# Editing a minibinder against an Anoxybacillus phage-related protein

Target, a phage-related protein from Anoxybacillus (possibly one domain of it): MQIGEKQIGLKATPLALLYYKQAFNSDLIGDMMKMQSLADDPSTFDSVLLLQIAWAMAKAHEGVGKPFPDFTTWVAELDSFDFSDTTVMGAIMDEATDGFFRRSGRNGGNTK

Starting binder, 65 residues: SNFEALLIVAGFVFGALRALFEGDEERVKKAYKRAMKKVKDDPEARRMAERLYRRFMRILKELEQ

Computed backbone of the complex, before any changes:
Amino acid sequence: MQIGEKQIGLKATPLALLYYKQAFNSDLIGDMMKMQSLADDPSTFDSVLLLQIAWAMAKAHEGVGKPFPDFTTWVAELDSFDFSDTTVMGAIMDEATDGFFRRSGRNGGNTK
Amino acid sequence: SNFEALLIVAGFVFGALRALFEGDEERVKKAYKRAMKKVKDDPEARRMAERLYRRFMRILKELEQ
Repeated sequence: MQIGEKQIGLKATPLALLYYKQAFNSDLIGDMMKMQSLADDPSTFDSVLLLQIAWAMAKAHEGVGKPFPDFTTWVAELDSFDFSDTTVMGAIMDEATDGFFRRSGRNGGNTK
Repeated sequence: SNFEALLIVAGFVFGALRALFEGDEERVKKAYKRAMKKVKDDPEARRMAERLYRRFMRILKELEQ
């Protein structure tokens, strides 16, 4: 996923669920499912919630034991974030779909 | 494609993920039909919803293997 000139990797894994719970004291999948209300009422959009989900997936992409900025620092480094950018929204939705419905620990190898 | 239409598609996707966790294929189809009606005048939003809907149906088929 690219935001401005930054390339950001996202991983929707159990590690992302753990990091989200630790940082925000909430359940990532539950919060993500609450966004289904957007289909009926776009005014329920919570931009900070979307950023929190992206942060947890970005931290999980880097892996255990790697230094990673806390949420506020991470957001401050983004310079700009265009929520109307279909590439950004699409990347989050694509990774959530692929990551949470793959078997845990699936080897990527040469398969998609 | 306006921002409201993109949000409607996002709502469909996140609701479909919930339905997939529950194994409710019919709920995914109903949510798709509703979203497509609401974004009928936005071709880009319609293409995104259709692309993600096809992906969900493929995942459901693979999970039944």

The site was largely helical. The binder's first helix lay along a nonpolar strip of the target that included Met32, Met35, Pro42, Phe45, Met89, Met93 and Phe101. Its second helix reached target Ala39 and Asp40, and its third ran past target Met93, Asp94, Thr97 and Asp98.

All structures and binding outcomes here were computed, not measured. Each mutant was made from, and compared with, the best design so far, called the parent.

## 1. Leucine 52 to tyrosine

Changing binder leucine 52 to tyrosine was predicted to tighten binding. Leu52 had rested against target Met93. Tyr52 kept that contact, reached Asp94, and hydrogen-bonded to Asp94 and the Gly90 backbone. A ring tipped with a hydroxyl probably suited this border between nonpolar and polar surface. This mutant became the parent.

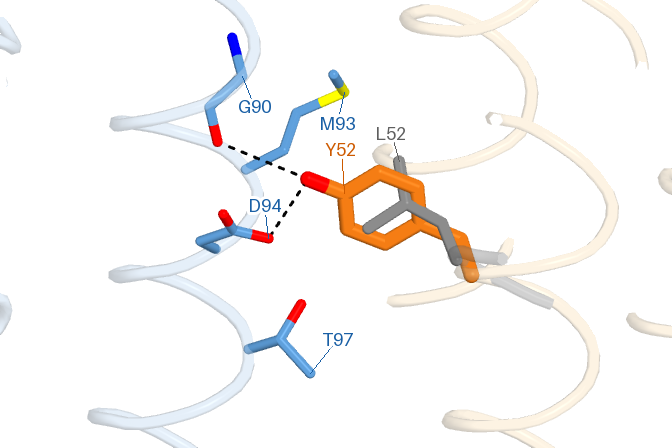
Binder leucine 52 (gray) to tyrosine (orange), with target Gly90, Met93, Asp94 and Thr97 in blue. Each close-up shows one of several predicted models, with close polar atoms joined by dashes; some don't hold up in repeat predictions, and the text doesn't count them.

## 2. Phenylalanine 14 to leucine, glutamate 44 to arginine, tyrosine 52 to phenylalanine

The modelled complex with these edits was likely far looser than the parent's. Leu14 retained target Met32 and Met35 but lost Met89, Ile92 and Met93, while Phe52 lacked the tyrosine's hydrogen bonds. Position 44 only grazed target Thr86 either way. Either loss could have mattered.

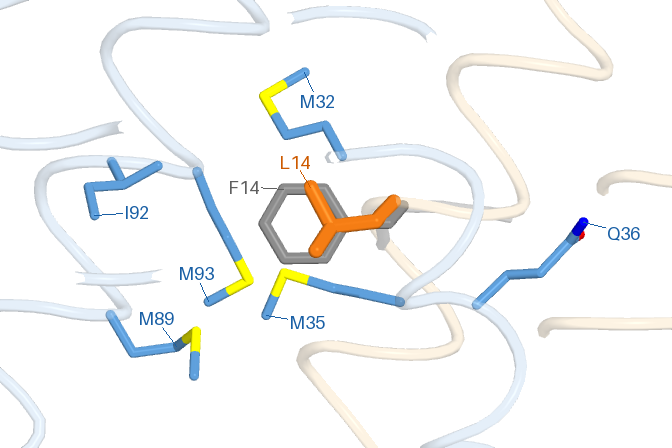
Phenylalanine 14 to leucine, among target Met32, Met35, Met89, Ile92 and Met93.

## 3. Glutamate 4 to valine, arginine 55 to threonine

With these edits, the target was expected to be held about equally tightly. Val4 met target Pro42 as glutamate had. Thr55 gave up the salt bridges to target Asp94 and Asp98, suggesting that they contributed little, as is common where water competes for charges.

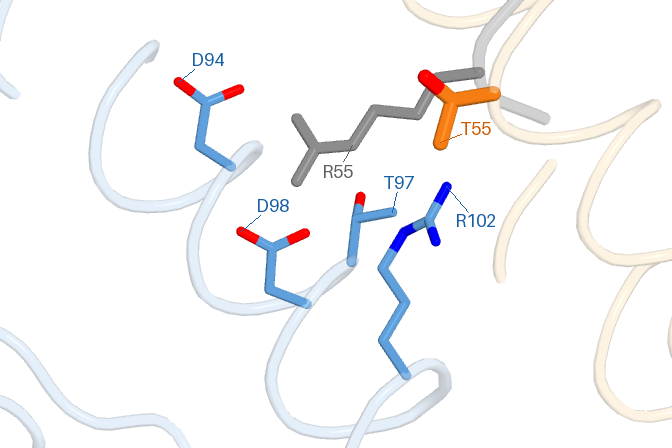
Arginine 55 to threonine, near target Asp94, Thr97 and Asp98.

## 4. Leucine 6 to tyrosine

The predicted outcome of leucine 6 to tyrosine was essentially no change. Tyr6 kept target Thr86 and Met89, added Met93, and hydrogen-bonded to the Thr86 and Gly90 backbones. However, binder Tyr52 lost its own bond to Gly90 and binder Phe3 left target Phe83, so gains and losses may have cancelled.

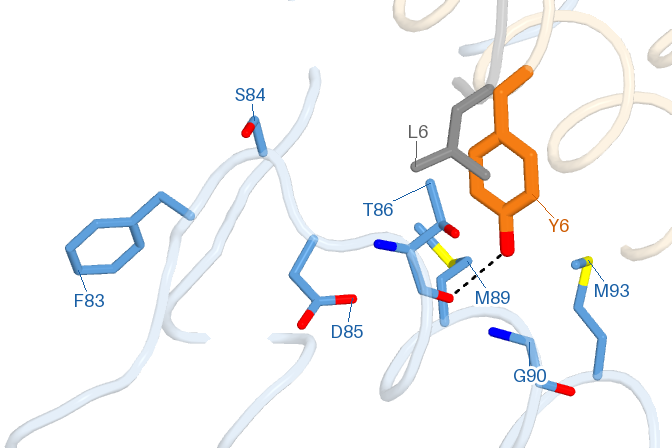
Leucine 6 to tyrosine, beside target Thr86, Met89, Gly90 and Met93.

## 5. Alanine 10 to lysine

Owing to alanine 10 to lysine, the modelled complex weakened greatly. Ala10 had nestled against target Met89. The mutant could not be placed reliably, so its contacts were unknown, but a long, charged side chain probably did not fit this close, nonpolar spot.

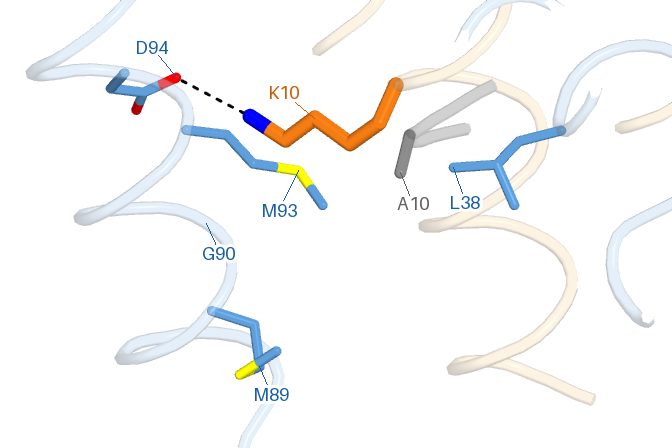
Alanine 10 to lysine, with target Leu38, Met89 and Met93.

## 6. Leucine 20 to aspartate

Carrying leucine 20 to aspartate, the predicted complex appeared about as stable as the parent. Asp20 still lay against target Phe101. Binder Phe21 left that ring while Phe56 and Leu60 reached it, perhaps compensating.

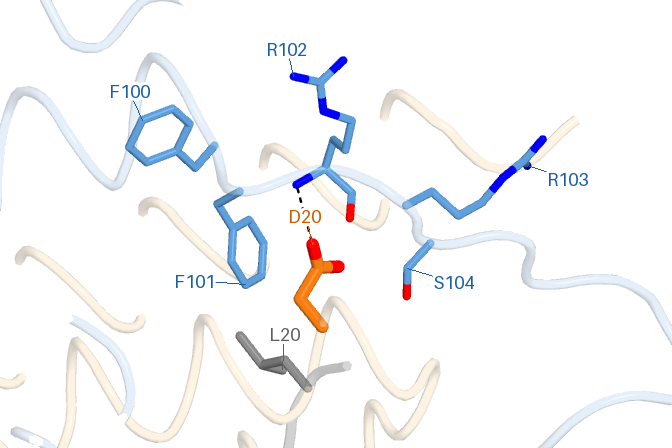
Leucine 20 to aspartate, near target Phe100, Phe101 and Arg102.

## 7. Leucine 6 to tyrosine, arginine 55 to threonine

Adding these edits together was predicted to make little difference. Tyr6 again bonded to the target backbone at Thr86 and Gly90, binder Tyr52 lost its Gly90 bond, and the salt bridges from position 55 disappeared. The exchange seemed roughly even.

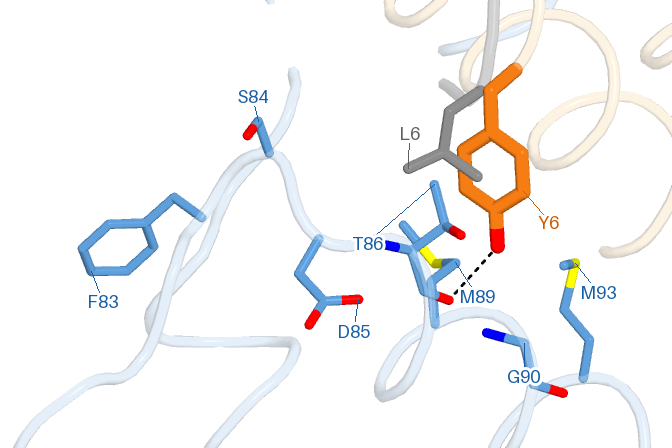
Leucine 6 to tyrosine, with target Thr86, Met89 and Gly90.

## 8. Glutamate 4 to alanine, alanine 10 to arginine, phenylalanine 12 to methionine

The computed complex bearing these edits was likely much looser than the parent's. No dependable binding arrangement emerged. Arg10 was the natural suspect, since lysine alone had done similar damage beside target Met89, although the other edits could not be cleared.

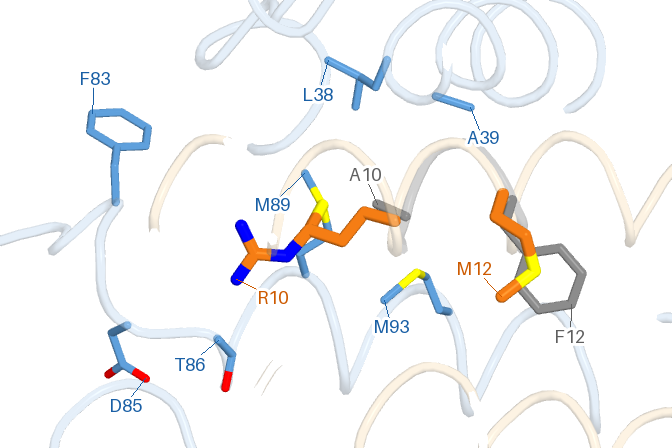
Alanine 10 to arginine and phenylalanine 12 to methionine, with target Leu38, Ala39, Met89 and Met93.

## 9. Arginine 18 to isoleucine, arginine 55 to lysine

This mutant was expected to hold the target about as tightly as the parent did. Ile18 settled against target Met33, which arginine had only brushed. Lys55 retained target Thr97 and the Asp98 salt bridge but not the one to Asp94, again suggesting a tolerant position.

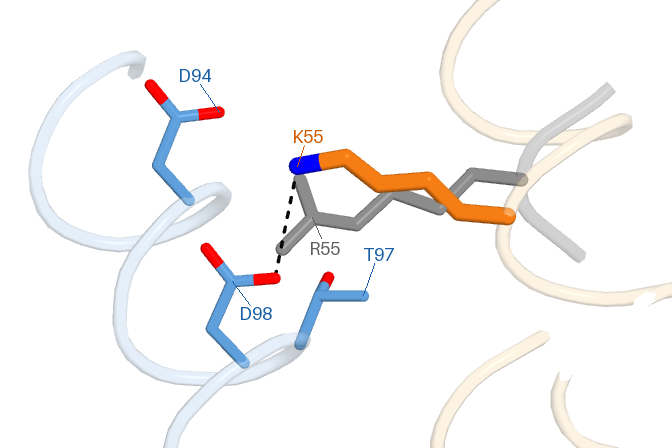
Arginine 55 to lysine, beside target Asp94, Thr97 and Asp98.

## 10. Valine 13 to asparagine, arginine 55 to lysine

The predicted outcome for engagement of the target was a large loss. Asn13 replaced valine's hydrocarbon with a polar amide against target Met93, and binder Leu20 and Ile59 lost target Phe101. Lys55 kept the salt bridges and had been tolerated in mutant 9, making Asn13 the likelier cause.

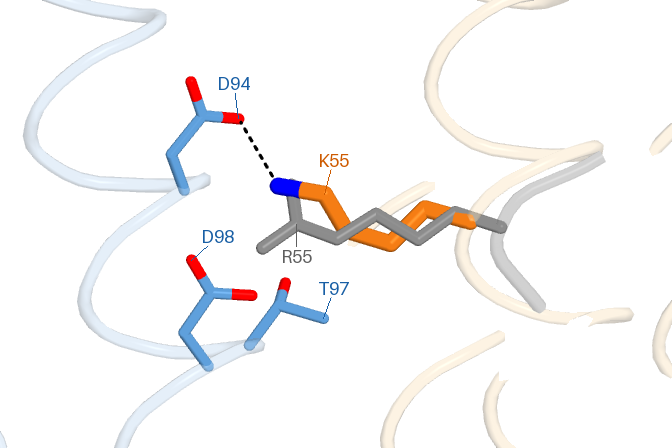
Arginine 55 to lysine, with target Asp94, Thr97 and Asp98.

## 11. Serine 1 to threonine, leucine 20 to phenylalanine

Owing to these edits, the modelled complex weakened sharply. Thr1 made no lasting contact, and Phe20 still met target Phe101. Binder Leu17 lost target Thr97 and binder Phe21 lost Phe101, but the same had happened harmlessly in mutant 6. The contacts did not explain this result.

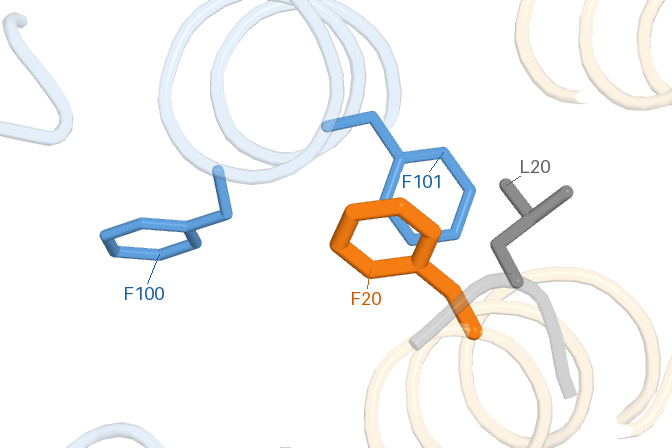
Leucine 20 to phenylalanine, beside target Phe100 and Phe101.

## 12. Arginine 18 to glutamate, phenylalanine 56 to arginine

Carrying these edits, the predicted complex appeared far less stable than the parent. Glu18 only skimmed target Met33. Arg56 gained a hydrogen bond to target Thr97, but binder Arg55 and Ile59 lost their packing against Thr97 and target Phe101, respectively. Replacing an aromatic ring with a charge may have unsettled the third helix, though neither edit was tested alone.

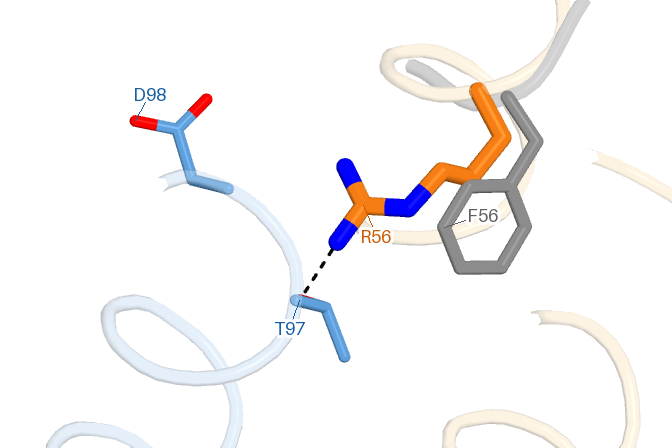
Phenylalanine 56 to arginine, near target Thr97 and Asp98.

## 13. Alanine 10 to glutamine, arginine 18 to isoleucine

Adding these edits was predicted to weaken binding. Gln10 touched target Leu38 and Met93 as well as Met89, while Ile18 gained target Met33 and binder Phe21 lost it. Since mutant 9 had tolerated Ile18, the likelier problem was a larger, polar residue at position 10, despite its extra contacts.

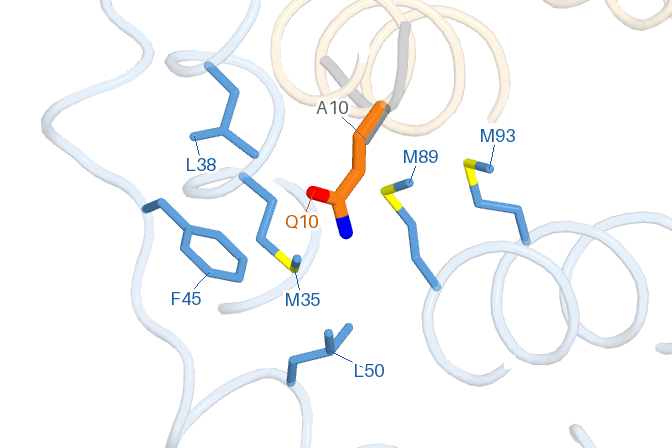
Alanine 10 to glutamine, among target Leu38, Met89 and Met93.

## 14. Phenylalanine 14 to leucine, leucine 63 to glutamate

This mutant's modelled complex was likely looser than the parent's. Leu14 lost target Met89 and Ile92, whereas Glu63 gave up only a glancing contact with target Arg103. Together with mutant 2, this suggested that leucine could not fill the methionine-rich patch as the ring had.

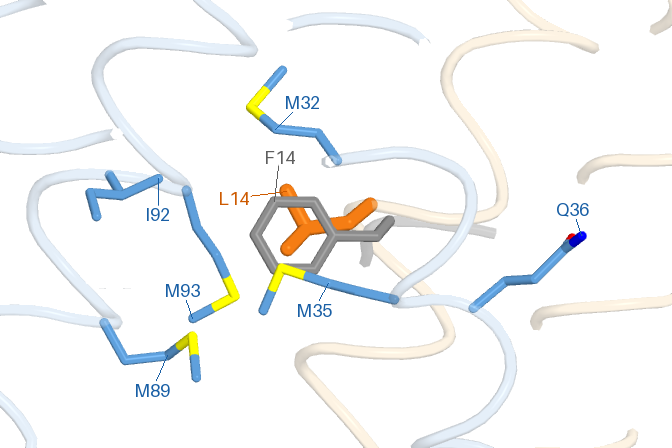
Phenylalanine 14 to leucine, with target Met32, Met35, Met89, Ile92 and Met93.

## 15. Leucine 7 to valine, lysine 38 to asparagine, arginine 55 to lysine

With these edits, the target was expected to be held more weakly. Val7 still reached target Leu38, Pro42 and Phe45. Asn38 kept the bond to the target Ala39 backbone but lost the Asp40 salt bridge, and Lys55 traded its Asp94 bridge for hydrogen bonds. The smaller Val7 or the uncharged Asn38 could have been responsible.

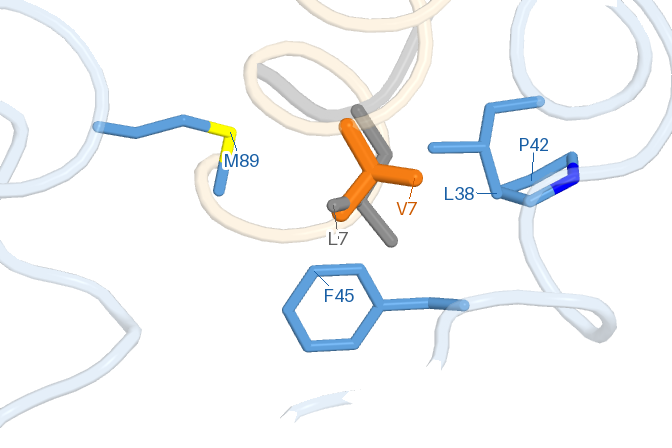
Leucine 7 to valine, beside target Leu38, Pro42 and Phe45.

## 16. Leucine 20 to isoleucine, arginine 51 to histidine, phenylalanine 56 to leucine

The computed outcome for binding was no appreciable change. Ile20 stayed on target Phe101, His51 lost the salt bridge to target Asp94, and Leu56 scarcely reached Thr97. New packing by binder Arg55 and Ile59 may have compensated, and position 56 remained nonpolar, unlike in mutant 12.

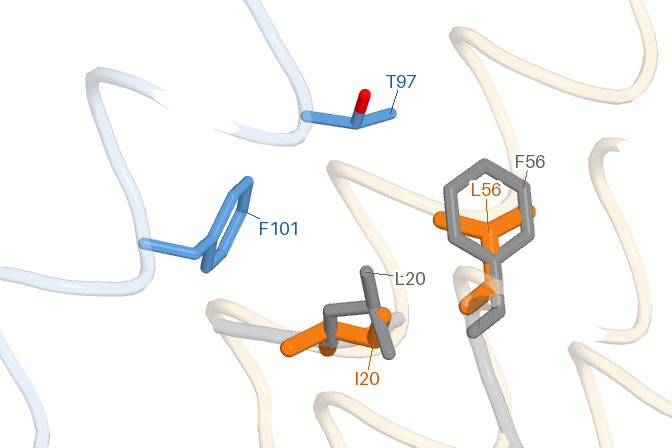
Leucine 20 to isoleucine and phenylalanine 56 to leucine, with target Thr97 and Phe101.

## 17. Leucine 6 to tyrosine, glycine 15 to glutamine, arginine 55 to threonine

Owing to these edits, the modelled complex strengthened. Gly15 had hardly reached target Gln36, whereas Gln15 lay against it and hydrogen-bonded to its backbone. Binder Arg18 also closed in on Gln36. Tyr6 and Thr55 behaved much as in mutant 7, which lacked only Gln15 and had matched the parent, so glutamine appeared to supply the gain in this setting. All three edits passed into the new parent.

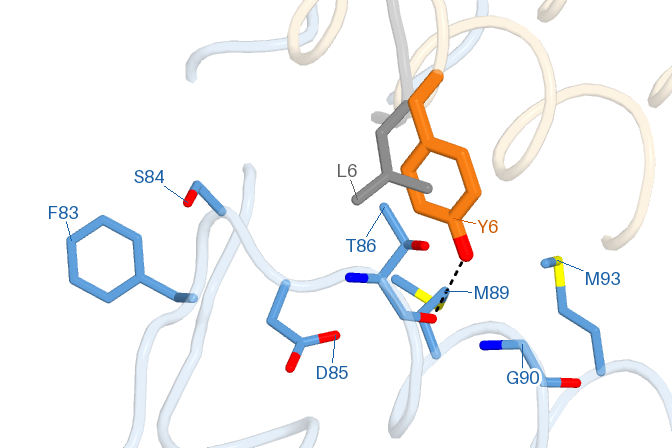
Leucine 6 to tyrosine, near target Thr86, Met89 and Gly90.

## 18. Tyrosine 6 to phenylalanine, glycine 23 to leucine

Carrying these edits, the predicted complex appeared more stable than the parent. Phe6 gave up the backbone hydrogen bonds but added target Met93 to Thr86 and Met89. Leu23, in a loop, had no persistent target contact, although nearby binder Phe21 gained target Phe100. Better nonpolar packing and an indirect effect of the loop were both plausible. Both edits were kept.

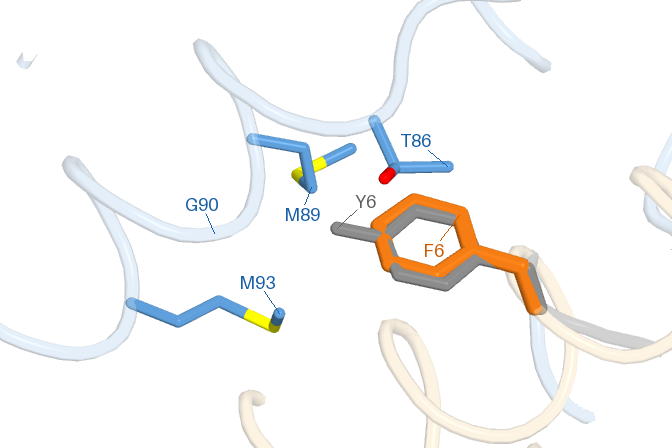
Tyrosine 6 to phenylalanine, with target Thr86, Met89, Gly90 and Met93.

## The final design and what the target wanted

Mutant 18 was the best design overall: SNFEAFLIVAGFVFQALRALFELDEERVKKAYKRAMKKVKDDPEARRMAERYYRTFMRILKELEQ

It differed from the start by Phe6, Gln15, Leu23, Tyr52 and Thr55, and was predicted to bind far better, with a confidently modelled interface.

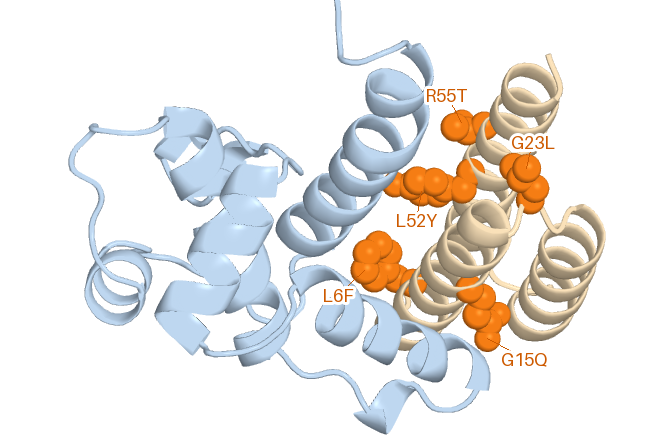
The final complex, with the target pale blue, the binder pale orange and side chains that differ from the start as orange spheres.

The predictions favored a nonpolar face on the binder's first helix against the target's methionines: an aromatic Phe14, a small Ala10 and a hydrophobic Val13, flanked by Phe6 and Leu7. Around this core, they rewarded side chains that both packed and hydrogen-bonded, namely Tyr52 at target Met93 and Asp94, and Gln15 at target Gln36.

Salt bridges from binder positions 51 and 55 seemed dispensable, while the one from Lys38 to target Asp40 may have been worth keeping. The clearest thing to avoid was a long polar or charged residue at position 10. Evidence from combined edits also argued against a polar residue at 13, a smaller one at 14, an aromatic ring at 20 and a positive charge at 56.